The target is a 5-formyltetrahydrofolate cyclo-ligase from Maricaulis: MPSPDPKSELRRRLLAARRTAAQARPDGAVKLVHHWPADLLVVNRVIAAYRPLPGEMDPGPLMRMLVAAGARLALPVMPEGEGGLSFHAYADGDSLERRRFGVEEPLREAAEVRPDIVLVPLVGADLAGNRLGFGKGYYDRTLQALRRTGAVLAIGLAYAEQVLETLPAEPHDERLDAVLTDVEFLGISSQPD

The starting design is an 88-residue minibinder: MSDRELRREVIKLINLLAKAIFILEAFPGPDPKEDIEEIKEYEKTIKKYRKLAKKIDNPEERRQFLRLLRRKEKRLSKLRKKFKKKKR

Here is the predicted structure of the unmutated complex.
Amino acid sequence: MPSPDPKSELRRRLLAARRTAAQARPDGAVKLVHHWPADLLVVNRVIAAYRPLPGEMDPGPLMRMLVAAGARLALPVMPEGEGGLSFHAYADGDSLERRRFGVEEPLREAAEVRPDIVLVPLVGADLAGNRLGFGKGYYDRTLQALRRTGAVLAIGLAYAEQVLETLPAEPHDERLDAVLTDVEFLGISSQPD
Amino acid sequence: MSDRELRREVIKLINLLAKAIFILEAFPGPDPKEDIEEIKEYEKTIKKYRKLAKKIDNPEERRQFLRLLRRKEKRLSKLRKKFKKKKR
Repeated sequence: MPSPDPKSELRRRLLAARRTAAQARPDGAVKLVHHWPADLLVVNRVIAAYRPLPGEMDPGPLMRMLVAAGARLALPVMPEGEGGLSFHAYADGDSLERRRFGVEEPLREAAEVRPDIVLVPLVGADLAGNRLGFGKGYYDRTLQALRRTGAVLAIGLAYAEQVLETLPAEPHDERLDAVLTDVEFLGISSQPD
Repeated sequence: MSDRELRREVIKLINLLAKAIFILEAFPGPDPKEDIEEIKEYEKTIKKYRKLAKKIDNPEERRQFLRLLRRKEKRLSKLRKKFKKKKR
């Protein structure tokens, strides 16, 4: 019998683990705040968050704390054609624009901004900073473009069960710099031992 | 202390307090007396750091940091009143 596609099976397992974790720990999104490192300073930094899809770790409580710490927020807008995400300023309480096909995005007049920190949704992550997502590489292309023009910190948000020792990875994929879970903050070395 | 070091210390406190206040709001302890004592310690620290923030050379940064510290102080005062009502 042919083997199942390893990434599809792994994705299915990780999504099941995420559902179980979310049911067991309904305060998981609030616990991200508990594990945010206090010495990761955000006054006047631009932090790109996301609107969570069903089942994704919700960045909402973290976003509220980061604004209280002096950060500015941005949300992603899908590209018109090929390319990566753009990020547009978002203040707490701003209305989101309903676009064609029901997608909600920042208001079209909101300024495009360059983030210092990008909070990244994911299906899985590993201890080397690889990630497994659903998208067609939007975050990989986005991080690649940002890193060509300056420093940016990519932090994956997840339940602890979404973090494995290793994931199958391509050498050219953009890595996370850290993973923040409902149980810990995992800083990721940029160089092997 | 250099102006750079002073700014960094004030920023560290602002970030620490944002996290600490959030945690007090989300996870109050079973005994409000302990939470009230923690709030009093934060209020003392804010008073100390407001004096330090006033020494920041750049006036726009000085105003911003003092505003952020005042917001933390107001949040803590509201929490302390809330926890005092729960003691009864």

The site on the target combines helical residues (V30, V33, H34, P61, R64, M65, A68, A69) with loop residues (W36 through N44, and G70). All structures and binding outcomes here are computed, not measured.

Binder helix 1 makes most of the starting contacts. I11, K12 and N15 meet the target's loop around L41, I14 and A18 rest against target A69, and K19 and F22 reach the region around target V33 and H34. Helix 3 contributes Q64, F65 and K72. Each design is built on and compared with the reference, meaning the best design so far.

## Design 1: I14L and F27V

Note that I14L with F27V is expected to weaken the complex. In the reference, binder I14 sits against target A69, and F27, in the loop after helix 1, covers target V30. The variant cannot be placed reliably, so its contacts are unknown. Both swaps preserve hydrophobicity while altering shape, and either could be responsible.

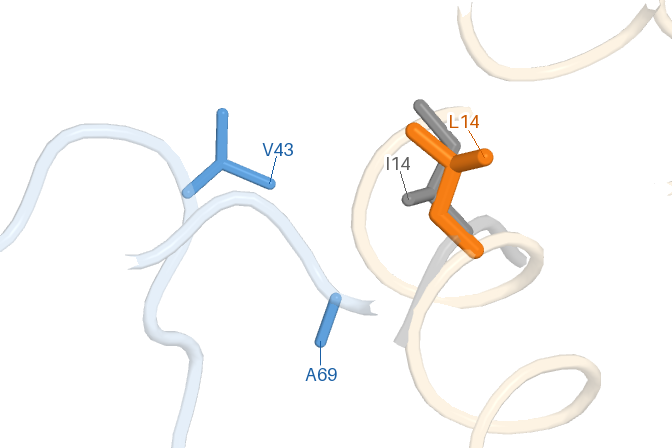
I14L near target V43 and A69, with the variant laid onto the earlier pose (old side chain gray, new one orange, target residues blue). Each close-up shows one of several predicted models, with close polar atoms joined by dashes; a bond that most other predictions lack is treated as absent in the text.

## Design 2: N15Q

With N15Q, the binder's predicted hold on the target tightens greatly. N15, on helix 1, lies against target L41 and hydrogen-bonds to the backbone of V42. Glutamine keeps those contacts, adds a hydrogen bond to the backbone of target L40, and touches A69. The extra methylene probably lets the amide reach further into the loop, whose backbone offers polar partners among hydrophobic side chains. This becomes the reference.

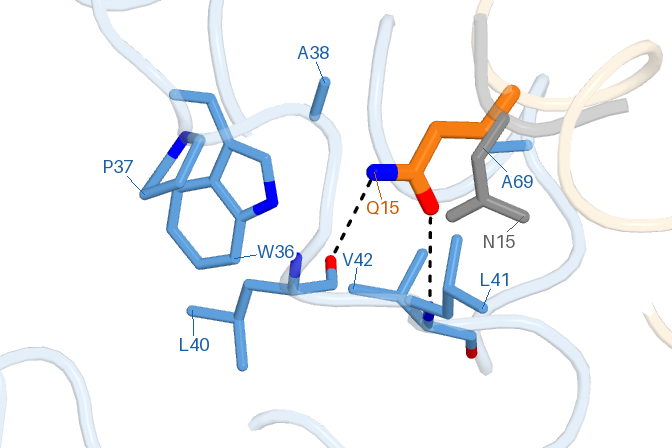
N15Q beside target L40, L41, V42 and A69.

## Design 3: I14V

Carrying I14V, the binder is predicted to bind far less well than the reference. Valine still touches target A69, as isoleucine does, so the contacts alone don't explain the drop. One possibility is that a partner as small as alanine leaves space that needs isoleucine's extra carbon to fill it. I14 stays.

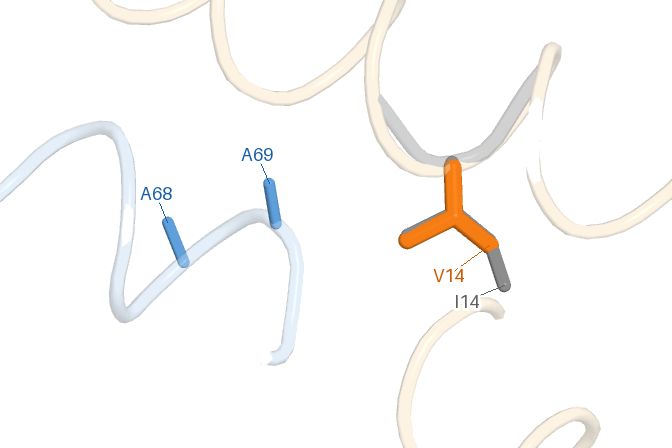
I14V beside target A68 and A69.

## Design 4: Q15V and F22W

Q15V plus F22W is expected to weaken the complex severely, and no trustworthy binding arrangement emerges. A valine side chain cannot make Q15's hydrogen bonds to the backbone of target L40 and V42. Tryptophan, meanwhile, adds bulk where binder F22 already meets target V30, V33, P61 and M65. Lost bonds and crowding are both plausible causes, and neither swap is kept.

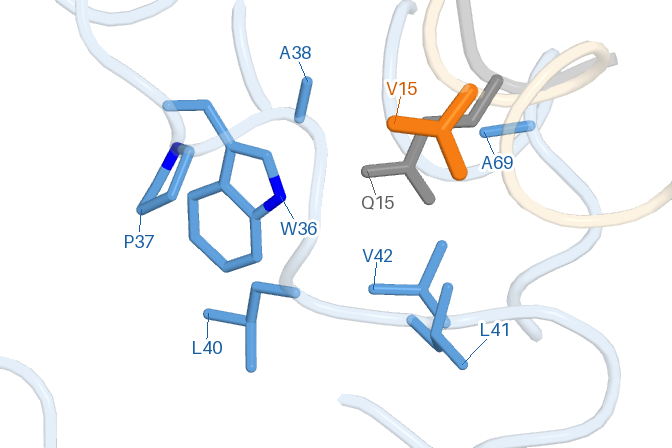
Q15V by the target's W36 to V42 loop and A69.

## Design 5: I14L and I23L

With I14L and I23L, the modelled hold loosens sharply. These helix 1 isoleucines contact target A69 and H34, respectively, but where the leucines would sit is uncertain. Leucine has the same size and branches further from the backbone, which may spoil a close fit. I14L has now appeared in two weaker designs, making it a suspect, although it has a companion swap each time.

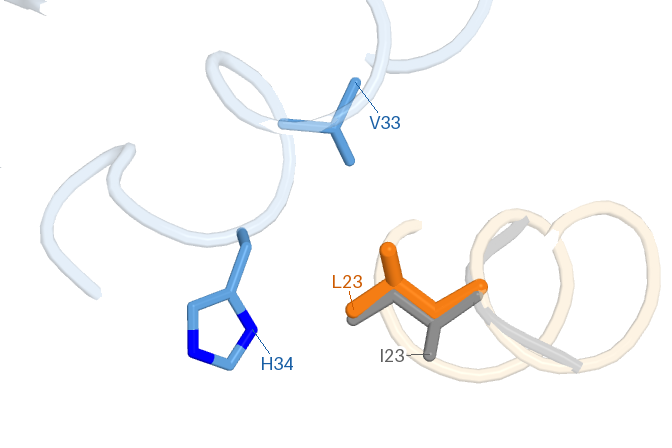
I23L near target V33 and H34.

## Design 6: K12Y, F65M and L68T

Carrying K12Y, F65M and L68T, the binder is heavily impaired in predicted binding. In the reference, K12 leans on target L41, while on helix 3 F65 meets target V43 and L68 grazes target A68 and G70. The variant has no dependable pose. A bulky ring at 12 could fit poorly, or the helix 3 swaps could weaken hydrophobic packing; the effects can't be separated.

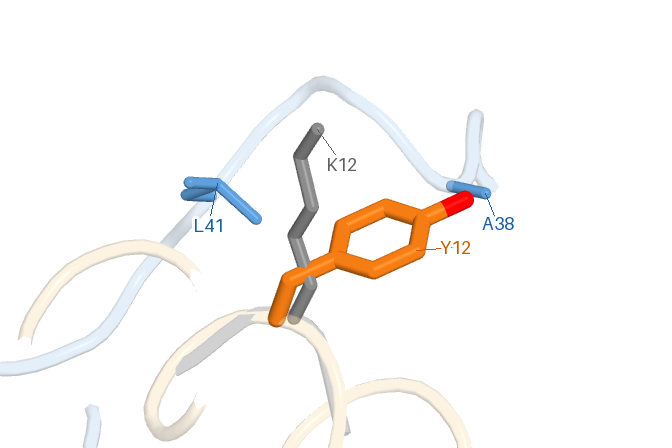
K12Y near target A38 and L41.

## Design 7: R8K and A18F

Note that R8K with A18F is expected to make the complex much weaker. Binder R8 lies against target L41, and A18 is tucked against target M65, A68 and A69. No convincing placement is found for the variant. Lysine preserves the charge at 8, whereas phenylalanine puts a ring where only a methyl group sat. That makes A18F the likelier cause, though this pair cannot establish it.

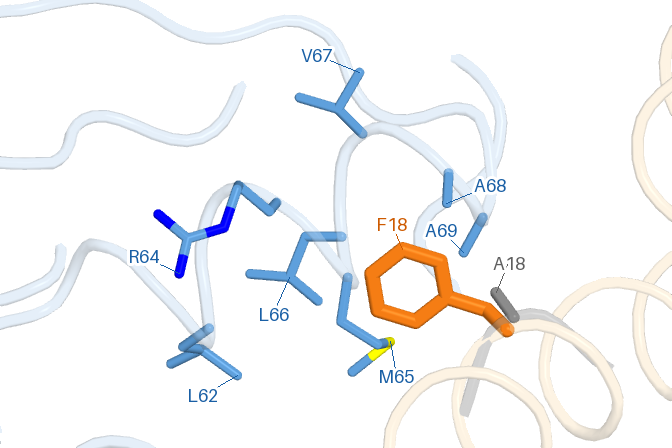
A18F, laid onto the earlier pose, beside target L62 and R64 through A69.

## Design 8: K12L and F22V

With K12L and F22V, the predicted hold tightens. Leucine at 12 keeps the contact with target L41, giving it an uncharged, hydrophobic neighbor. Valine at 22 retains target V33 and M65 but gives up V30 and P61. Elsewhere, binder A26 picks up target V30, and K19 loses its packing and backbone hydrogen bond with target H34.

The smaller side chain at 22 may let helix 1 settle differently, but either swap could supply the gain. Both enter the reference.

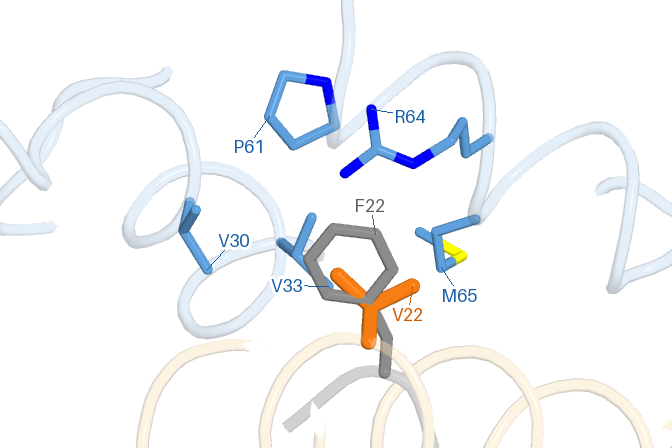
F22V among target V30, V33, P61, R64 and M65.

## Design 9: R75D and K87A

Carrying R75D and K87A, the binder is essentially unchanged in predicted binding. Neither helix 3 position has a lasting contact with the target, before or after, which probably explains why even a charge reversal matters so little. Binder I23 gains a contact with target V33 without evident benefit. The reference stands.

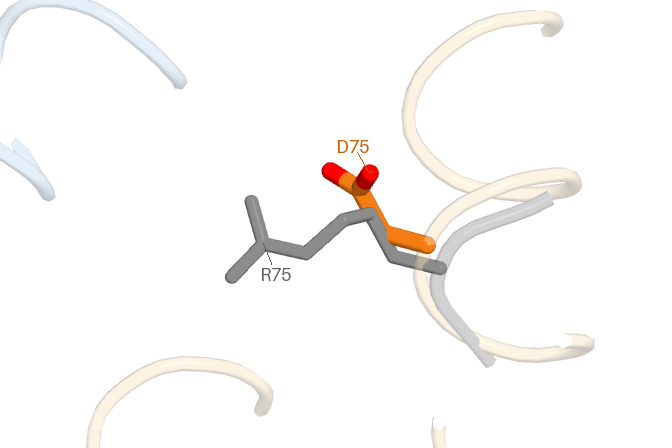
R75D, with no target residue close enough to draw.

## Design 10: A18F

A18F by itself is expected to weaken the complex drastically, and the binder again has no reliable placement. Alanine at 18 fits against target M65, A68 and A69, where the two helices apparently approach too closely to admit a ring. This swap could be enough to account for design 7, so A18 stays.

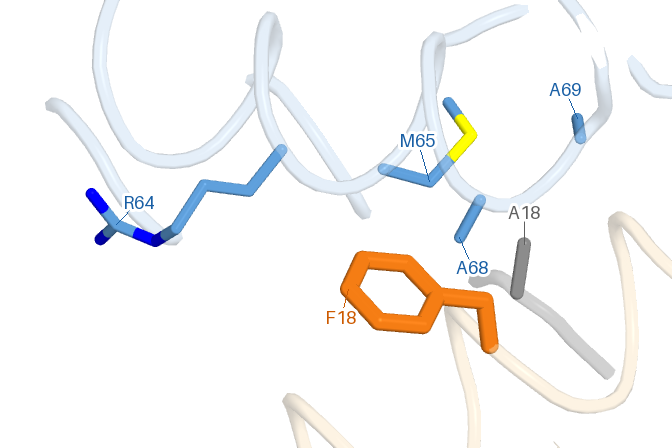
A18F against target R64, M65, A68 and A69.

## Design 11: A26Y

With A26Y, the modelled hold is about the same. Near the end of helix 1, tyrosine keeps alanine's contact with target V30 and extends to P61 and R64. Binder V22 also gains target R64 and I23 gains V33, while binder F27 loses target K31. There seems to be room for a ring here, but the added contacts bring no clear advantage, and the swap is not kept.

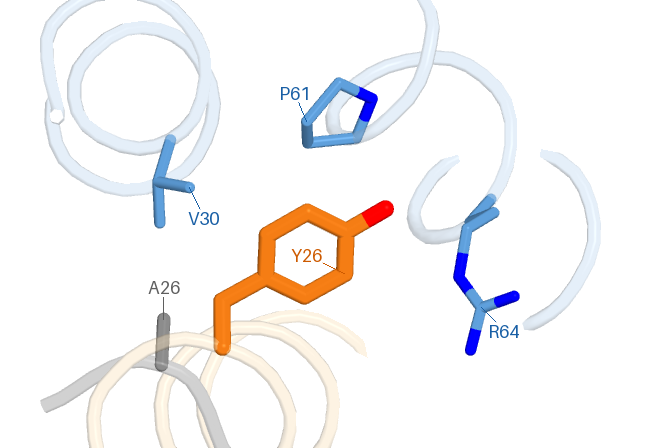
A26Y beside target V30, P61 and R64.

## Design 12: R7V

Carrying R7V, the binder is predicted to bind about as well as the reference. Position 7 is on helix 1, but neither arginine nor valine engages the target consistently. A hydrophobic side chain presumably has nothing to bury against here, and R7 remains.

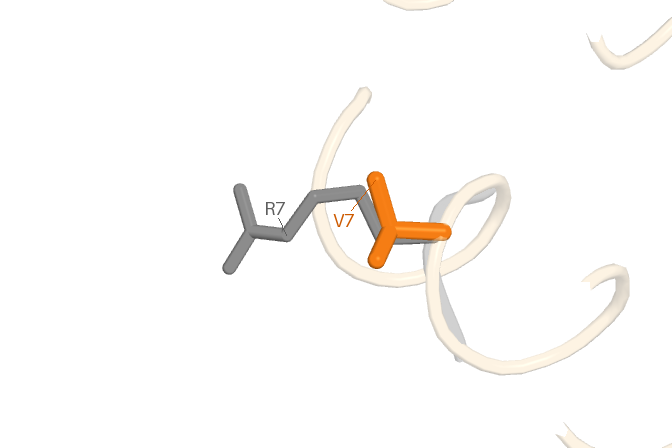
R7V, with no target residue near enough to show.

## Design 13: F27A, K72A and K84E

Note that F27A, K72A and K84E together are expected to strengthen the complex. Binder F27 lies against target D27, V30 and K31, whereas alanine only brushes V30. K72A removes both packing and a backbone hydrogen bond with target A68. Position 84 stays clear of the target with either residue.

Meanwhile, binder V22 gains target P61 and R64, and I23 gains V33. Trimming the edges may let helix 1 seat better, although similar gains bring no benefit in design 11, so the contacts are an incomplete explanation. No swap can take individual credit, and all three join the reference.

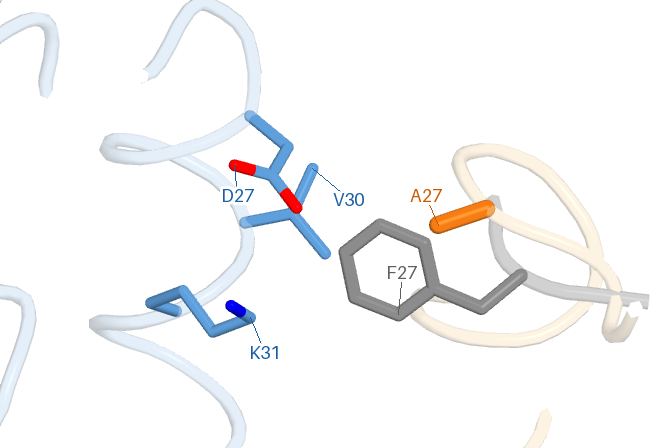
F27A near target D27, V30 and K31.

## Design 14: I14Y, K19Q and L68F

With I14Y, K19Q and L68F, the predicted hold loosens greatly. Tyrosine at 14 keeps target A69 and reaches V43. Glutamine at 19 preserves lysine's packing on target V33 and M65 and its hydrogen bond to the W36 backbone, adding another to the V33 backbone. On helix 3, phenylalanine at 68 loses leucine's contact with target G70 and only skims A68.

These contacts hardly suggest so large a loss. Poor fit of the rings or removal of lysine's charge might contribute. The reference is retained.

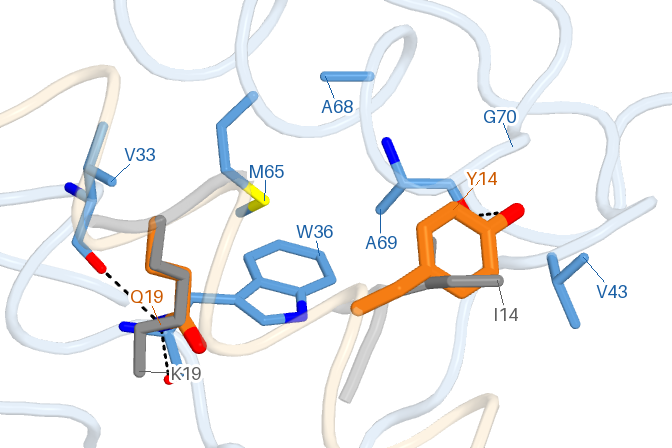
K19Q and I14Y among target V33, W36, V43, M65, A68, A69 and G70.

## Design 15: R8T, F65I and L68F

Carrying R8T, F65I and L68F, the binder is impaired in predicted binding. Binder R8 lightly touches target D39 and L41, and F65 lightly touches target V43; their shorter replacements lose these contacts. This time phenylalanine at 68 stays against target G70. The peripheral contacts may add up, or L68F, shared with design 14, may be unfavorable. None of the swaps is kept.

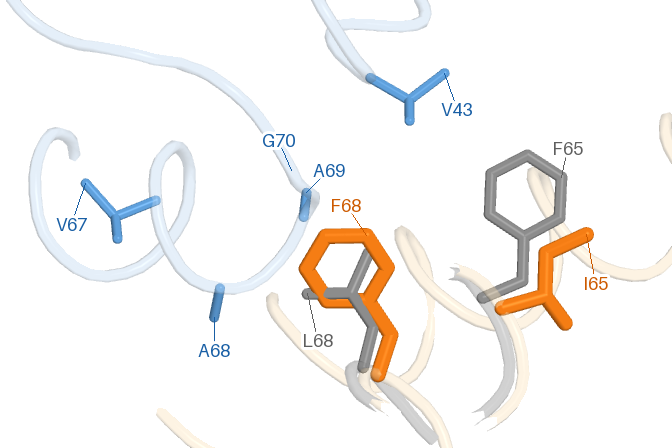
L68F and F65I near target V43 and V67 through G70.

## Design 16: I14V and V22F

I14V with V22F is expected to weaken the complex substantially. Valine at 14 still meets target A69. The restored phenylalanine at 22 keeps target P61 and M65 and trades R64 for V33. Binder K19 regains target H34 and F65 packs against V43, while I23 loses target V33 and A26 loses V30.

This partly reverses the rearrangement in design 8, suggesting that bulk at 22 influences how helix 1 sits. However, I14V alone causes a large predicted loss in design 3, so V22F need not be to blame.

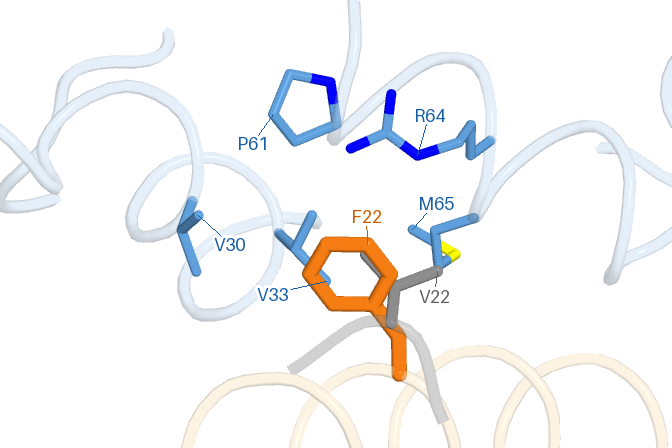
V22F among target V30, V33, P61, R64 and M65.

## The overall best

Design 13 is the best overall, with a confidently modelled interface and far better predicted binding than the start. It carries K12L, N15Q, F22V, F27A, K72A and K84E.

Its sequence is: MSDRELRREVILLIQLLAKAIVILEAAPGPDPKEDIEEIKEYEKTIKKYRKLAKKIDNPEERRQFLRLLRRAEKRLSKLRKKFEKKKR

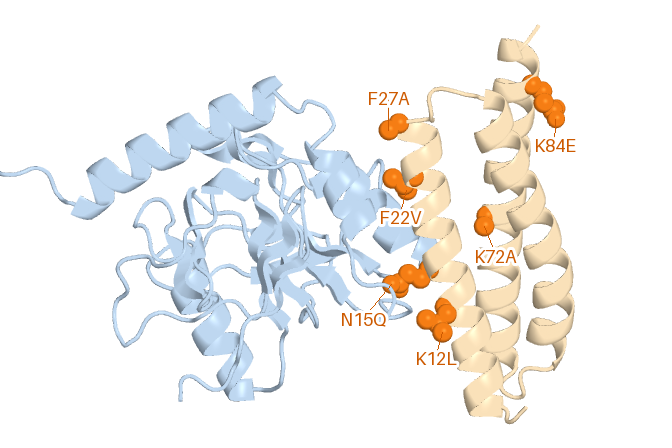
The final complex, with the target pale blue, the binder pale orange and side chains that differ from the start as orange spheres.

## What this target wants

The predictions favor a closely fitting, mostly hydrophobic face on binder helix 1 with well-placed hydrogen bonds to the target's backbone. The clearest preferences are glutamine at 15, reaching target L40 and V42; isoleucine at 14, against target A69; and a small alanine at 18, against target M65, A68 and A69.

Around these, the favored design has I11 and L12 on target L41, K19 bonding to the backbone of target W36, and V22, I23 and A26 covering the target's helical patch. From helix 3, Q64 hydrogen-bonds to target N44 and L68 rests on target G70. Leucine at 12, valine at 22 and alanine at 27 and 72 are supported only in combination.

The predictions argue against a ring at 18 or a shortened side chain at 14, and more tentatively against other replacements at 14, losing the amide at 15, or phenylalanine at 68. The swaps at binder positions 7, 26, 75 and 87 make little predicted difference, and extra contacts are no guarantee of a better design.